# Side-chain mutations in a minibinder against TusB

The binder covered a surface of TusB, a sulfurtransferase complex subunit from Alteromonas, where a helix lay beside a strand near the end of the chain. The helix offered small and aliphatic side chains between an arginine and a histidine, while the strand offered backbone groups for hydrogen bonding.

Target sequence: MLINITQAKLDTRQKTLITAALLHNATTSIVFSGDGAYAHVVEQAFLAECVSKSNAESVLHVHVIKEDATARGVTLSQAVNPLDYQGFAALTSTFNQMVTF

Starting binder, 82 residues: SIEALVKNEDEAFAFLFINIFDFLKDLEFSNLEIRVHDRDSDGKTIYDAEVRLRFGDDTTTYYFVLVVDEDGIATFEFLRRD

A model of the two together, with the target as the first chain:
């Protein structure tokens, strides 16, 4: 499942949904795009929890759109893999289930 | 129906979302929206979930219920698809 986060913060139900997706799917990719570039910093503690729950059977990949982070003056976290727009389009094509917040 | 013991609302939502994803596991969708409305009835808490899936121009809505009794036993059920 691909989860595209476009908002600066996550509420409790959104975090519960992300955790459920991680636990249910063999591969979960989170992409922070637009104002979501703020959320990868603001929600660092939650992302660390998700990483700690991931394993070889429930793989988690975390990305941020580097153009969106740069435009907002957001410093990239060490825990995220930056993508450009072309990389985001390529990643999107590999998933049959997507959700946007 | 699927059952589990839940201690609080957060565990009830976790159980609800896991079972929704298991139900949807073989479906394709480009967007998902989940709306949950809770109500009390006869000492039980009832969570009515509306799951709207979009794929291309098509929208399909699935309806689920989670019933949590006074003992914290949560029961999950699929109701219908529109």
């Amino acid at each position: 499942m691909l989860i595209n986060i476009t908002q600066a913060k996550l509420d409790t139900r959104q975090k519960t949904l992300i955790t459920a997706a991680l636990l249910h799917n063999a591969t979960t990719s989170i992409v922070f795009s637009g104002d979501g570039a703020y959320a990868h910093v603001v929600e660092q503690a939650f992302l660390a929890e998700c990483v700690s729950k991931s394993n070889a059977e429930s793989v988690l990949h975390v990305h941020v759109i580097k153009e969106d982070a740069t435009a907002r003056g957001v410093t990239l976290s060490q825990a995220v893999n930056p993508l450009d727009y072309q990389g985001f389009a390529a990643l999107t094509s590999t998933f049959n289930q997507m959700v946007t917040f | 129906s699927i059952e589990a013991l839940v201690k609080n609302e957060d565990e009830a939502f976790a159980f609800l979302f896991i079972n929704i994803f298991d139900f949807l596991k073989d479906l394709e969708f480009s967007n998902l929206e989940i709306r949950v409305h809770d109500r009390d009835s006869d000492g039980k808490t009832i969570y009515d979930a509306e799951v709207r899936l979009r794929f291309g121009d098509d929208t399909t809505t699935y309806y689920f219920v989670l019933v949590v009794d006074e003992d914290g036993i949560a029961t999950f059920e699929f109701l219908r698809r529109d």

All structures and outcomes here were computed, and none was checked by experiment.

The binder's first helix faced the target helix from R13 to H24, and the binder's following loop and second strand ran along target N96 to V99. Each design was made from the best design so far and compared with it. Mutations always refer to the binder.

## K25->P

K25, in the binder's first helix, only grazed target H24 and Q97. The change to proline was predicted to make the binder's hold much looser. No reliable bound arrangement emerged. Proline lacks an amide hydrogen and restricts the backbone, so it may have distorted the end of this helix.

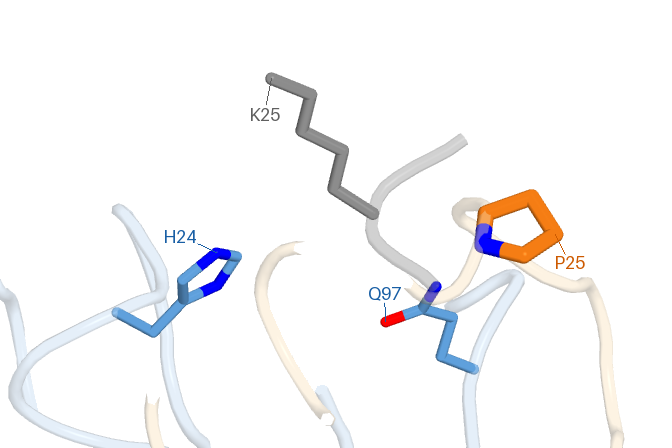
K25->P overlaid on the earlier pose near H24 and Q97, with the old side chain gray, the new one orange and target residues blue. In every panel, a dashed line is a polar contact in that particular model; the text counts only contacts that most of the models share.

## F21->M and L24->K

In the same helix, F21 rested against target M1, L17, A20, A21 and H24, and L24 made a backbone hydrogen bond to Q97. After both mutations, the modelled interface was plausibly far less stable. The binder could not be placed with confidence. A flexible methionine or a new charge might have unsettled the helix, but their effects could not be separated.

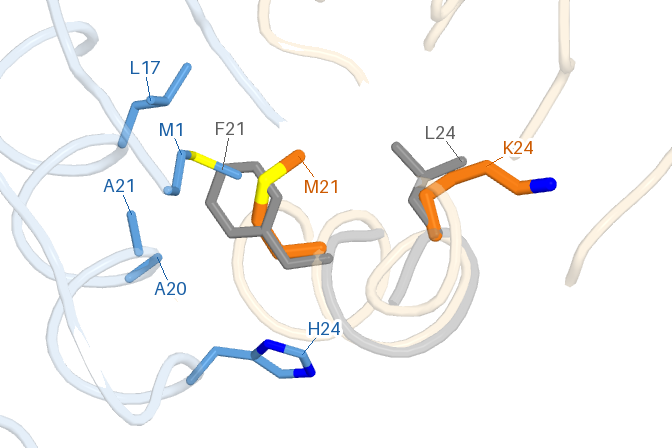
F21->M and L24->K overlaid on the earlier pose near target M1, L17, A20, A21 and H24.

## L32->M and I34->V

On the binder's second strand, L32 lay against target V99 and I34 against L17. Modelled together, the mutations appeared to enhance binding, and both were carried forward. M32 and V34 kept those contacts, and M32 added a backbone hydrogen bond to target M98. The revised side chains perhaps let the strands pair more closely, although this design alone could credit neither.

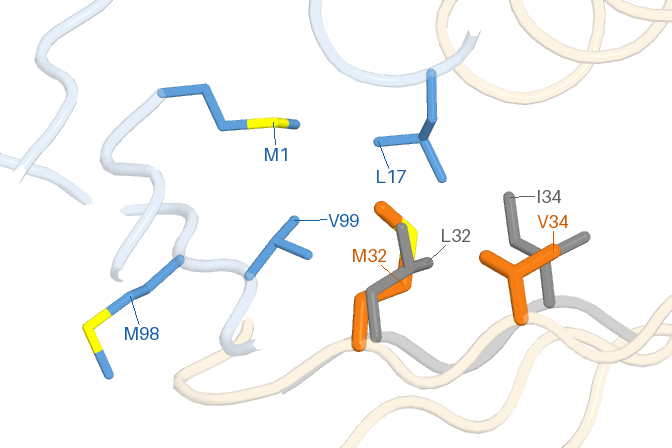
L32->M and I34->V beside target M1, L17, M98 and V99.

## D38->L

D38, further along that strand, formed a salt bridge with target R13. In the prediction, leucine likely disfavored complex formation. It scarcely reached the arginine, and losing the charge pair presumably outweighed a new hydrogen bond from binder N31 to the backbone of target T100.

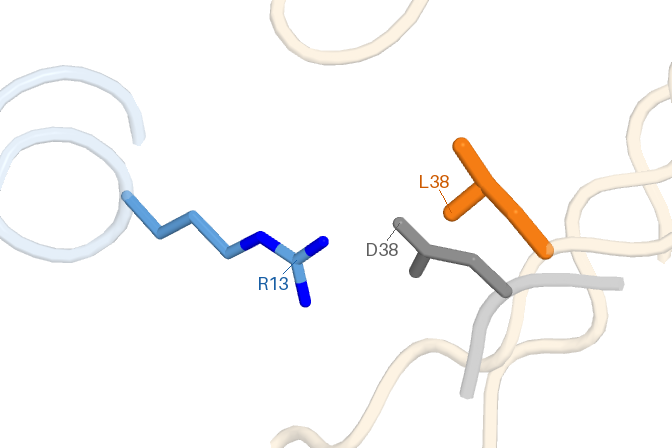
D38->L beside target R13.

## E9->Y and F17->W

In the first helix, E9 brushed target R13, while F17 sat against T16 and L17. The predicted hold with both mutations was much looser. Y9 hydrogen-bonded to R13 and W17 extended to A20, but binder V34 lost target L17. The larger indole may have crowded the interface, or the missing negative charge may have mattered.

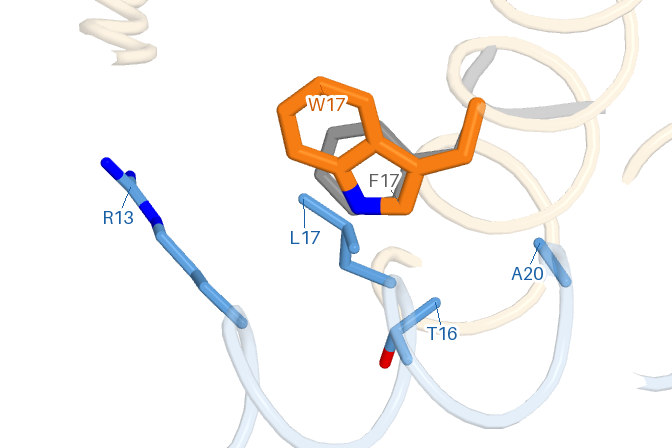
F17->W among target R13, T16, L17 and A20.

## A14->K and L24->V

Helix residue A14 lightly touched target T16, and L24 bonded to Q97 through the backbone. The interface computed after these mutations was plausibly less stable. K14 only skimmed T16, T19 and A20, and V24 kept its bond. Hydrogen bonds appeared elsewhere, but binder F29 lost its backbone pairing with target N96 and M98, a possible cost of either mutation.

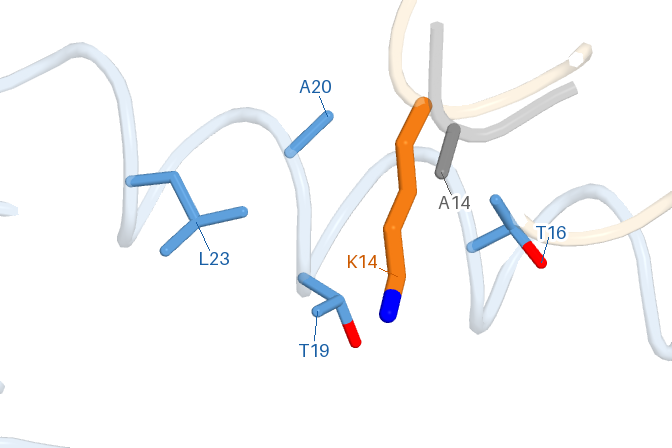
A14->K near target T16, T19, A20 and L23.

## F21->L

Binder F21 had spread its ring across target M1, L17, A20, A21 and H24. Leucine appeared to enhance binding in the model and was retained. L21 covered only A20, A21 and H24, but binder I18 now reached H24, F29 reached M1, and N31 bonded to the T100 backbone. A compact hydrophobic side chain probably let its neighbors settle closer.

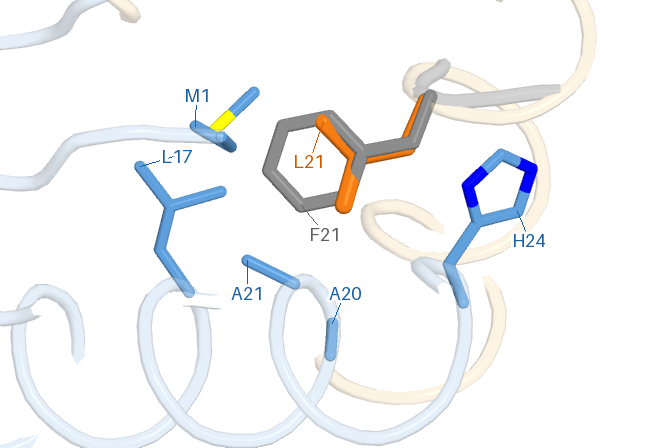
F21->L among target M1, L17, A20, A21 and H24.

## F13->H and S30->Y

F13, in the helix, leaned on target R13, and strand residue S30 grazed M98. The pair likely disfavored formation of the modelled complex. H13 barely met R13 and T16, and Y30 barely met F95 and M98. Binder V36 gained contact with R13, but N31 lost its bond to T100. Polar histidine may have covered the arginine poorly, though tyrosine could also have been responsible.

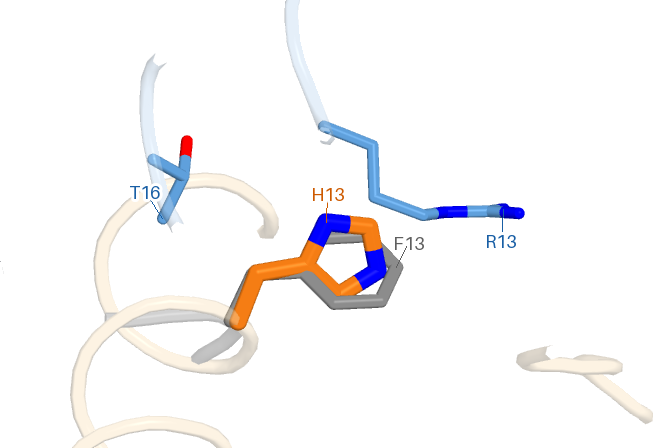
F13->H beside target R13 and T16.

## L21->T and V36->Y

L21 contacted target A20, A21 and H24, while V36, on the second strand, made a backbone hydrogen bond to R13. With both replaced, the predicted hold was far looser. The binder shifted, bringing T21 to M1 and Q97 and Y36 to L17, while binder L24 and L27 lost their bonds to Q97. Reduced hydrophobic cover at 21, added bulk at 36, or both may have moved it.

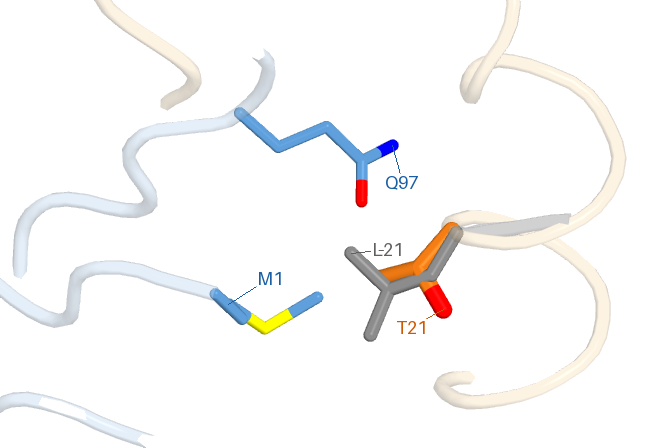
L21->T near target M1 and Q97, with the old binder overlaid on the new pose.

## F13->L

The ring of binder F13 lay along target R13. With leucine, the computed interface was plausibly more stable, and this became the best design so far. L13 kept the contact, while binder E9 gained a salt bridge to R13 and D10 a hydrogen bond to T16. Some nonpolar contacts were lost, but the smaller hydrophobic residue may have allowed these polar pairs to close.

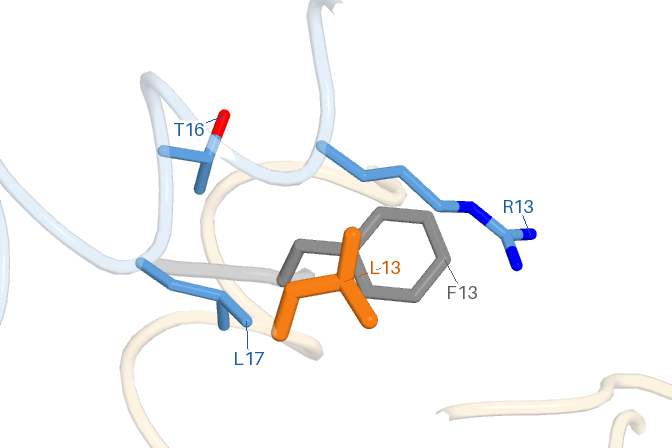
F13->L beside target R13, T16 and L17.

## M32->L

Strand residue M32 touched target V99 and paired through its backbone with M98 and T100. Restoring leucine appeared to impair predicted binding severely. L32 still touched V99 but made neither hydrogen bond. Unbranched methionine probably accommodated close strand pairing better, and this isolated reversal supported its part in the earlier gain with I34->V.

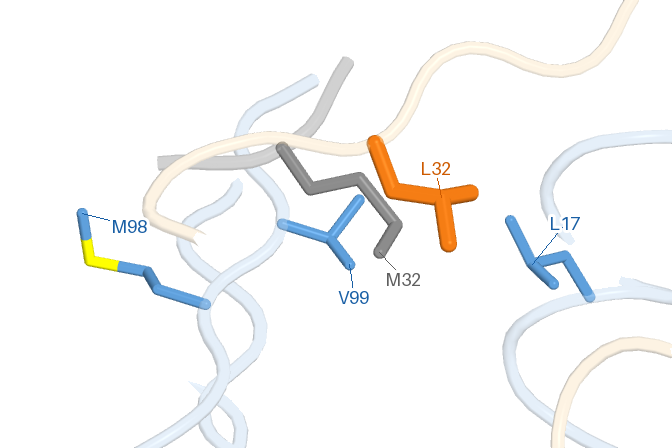
M32->L near target L17, M98 and V99.

## D10->T

D10, early in the helix, hydrogen-bonded to target T16. Threonine likely disfavored complex formation, according to the prediction. T10 hardly touched T16, nonpolar contacts rearranged, and binder M32 lost its bond to T100. Aspartate's carboxylate was presumably better placed to accept a hydrogen bond from the target's hydroxyl.

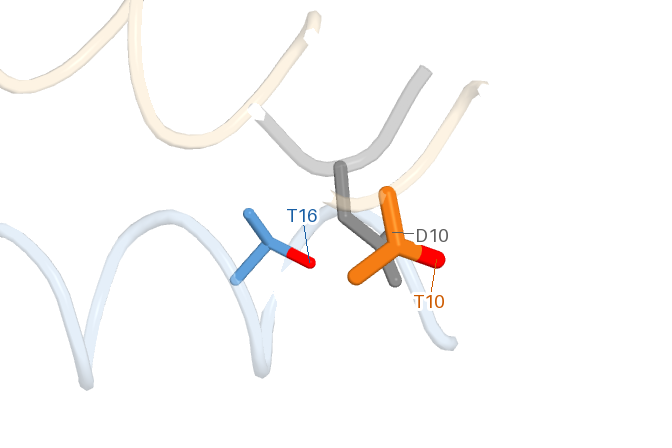
D10->T beside target T16.

## D22->E

Helix residue D22 hydrogen-bonded to target H24. With glutamate, the predicted hold was neither tighter nor looser, and aspartate stayed. E22 preserved the bond and also rested against the histidine, suggesting that either length of acidic side chain served.

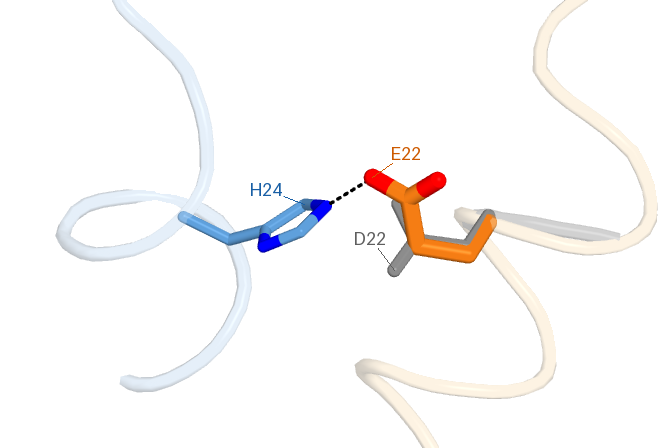
D22->E beside target H24.

## R39->Y

R39, on the second strand, had no persistent contact with the target. After its mutation, the modelled interface was plausibly as stable as before. Tyrosine made no lasting contact either, which probably explained the indifference, and it was not adopted.

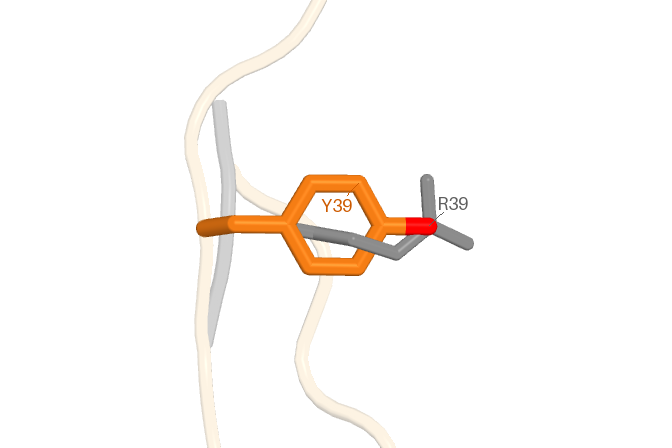
R39->Y, with no target residue close enough to draw.

## E28->N and R52->E

Loop residue E28 lay against target N96, while R52, on the third strand, had no steady partner on the target. These mutations appeared to leave modelled binding essentially unaffected, and neither was kept. N28 still met N96 and E52 remained uninvolved, so the contact at 28 apparently needed no charge.

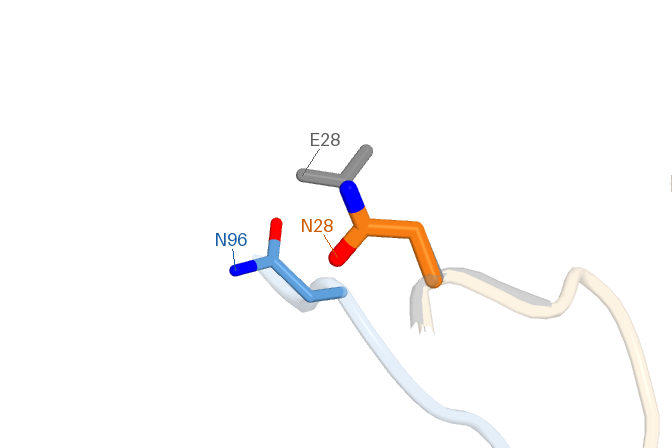
E28->N beside target N96.

## E28->Y

Binder E28 rested on target N96. Tyrosine likely left predicted complex formation about unchanged and was not carried forward. Y28 only brushed N96, and the backbone bonds to target Q97 from binder L24 and K25 gave way to one from L21. Gains and losses may have balanced.

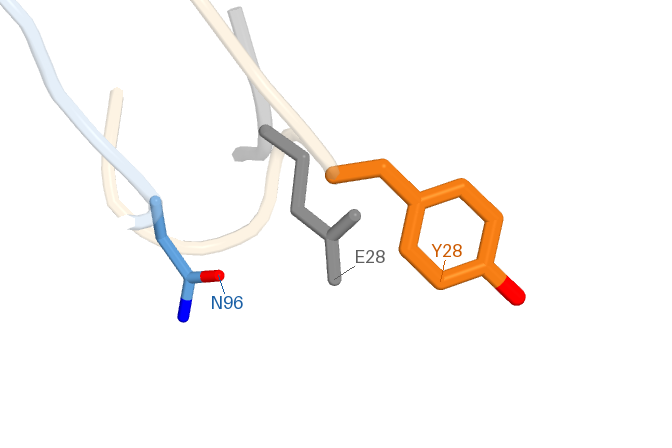
E28->Y beside target N96.

## D22->P and L24->V

In the helix, D22 hydrogen-bonded to target H24, and L24 made a backbone bond to Q97. The two mutations gave a far looser predicted hold. No dependable pose was found. Valine at 24 had earlier permitted a bound pose, making helix disruption by proline the likelier, though unproven, cause.

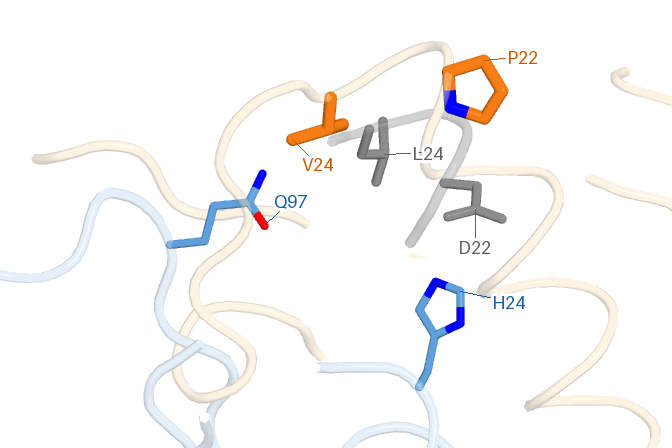
L24->V and D22->P overlaid on the earlier pose near target H24 and Q97.

## A14->N

Helix residue A14 sat at the margin of target T16 and A20. With asparagine, the computed interface was plausibly less stable. N14 touched them just as lightly, but amid shifting contacts, binder D10 lost its bond to T16 and I18 left H24. A larger polar side chain may have displaced the helix, consistent with the earlier design containing lysine here.

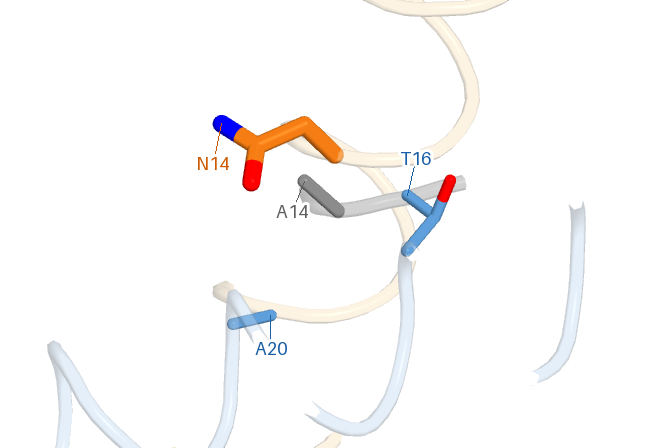
A14->N beside target T16 and A20.

## What the target asked of a binder

The best design overall carried F13->L, F21->L, L32->M and I34->V. Its interface was confidently modelled, and its predicted binding was far better than that of the starting design.

Final sequence: SIEALVKNEDEALAFLFINILDFLKDLEFSNMEVRVHDRDSDGKTIYDAEVRLRFGDDTTTYYFVLVVDEDGIATFEFLRRD

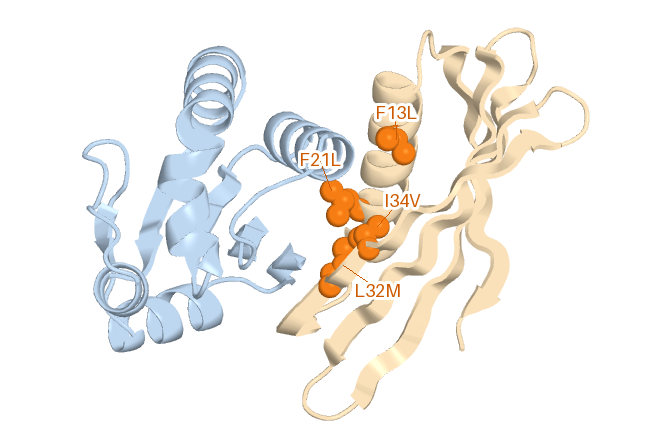
The final complex, with the target pale blue, the binder pale orange and side chains that differ from the start as orange spheres.

Along the target helix, the predictions favored leucine over phenylalanine at binder positions 13 and 21, with F17 and I18 covering target L17, A20, A21 and H24, and a small alanine at 14. Acidic residues bordered this patch: binder E9 and D38 paired with target R13, D10 with T16, and aspartate or glutamate at 22 with H24.

Along the target strand, they favored methionine at binder 32, lying against V99 and pairing with the M98 and T100 backbone. Backbone bonds from binder 24, 25 and 27 to target Q97, and from 29 to N96, extended this edge. Binder positions 28, 39 and 52 tolerated the mutations tried.

The predictions argued against proline in the first helix, removal of the acids at 10 and 38, larger polar residues at 14, and leucine at 32. Extra bulk at 17 or 36 was also suspect, although each was tested only alongside another mutation.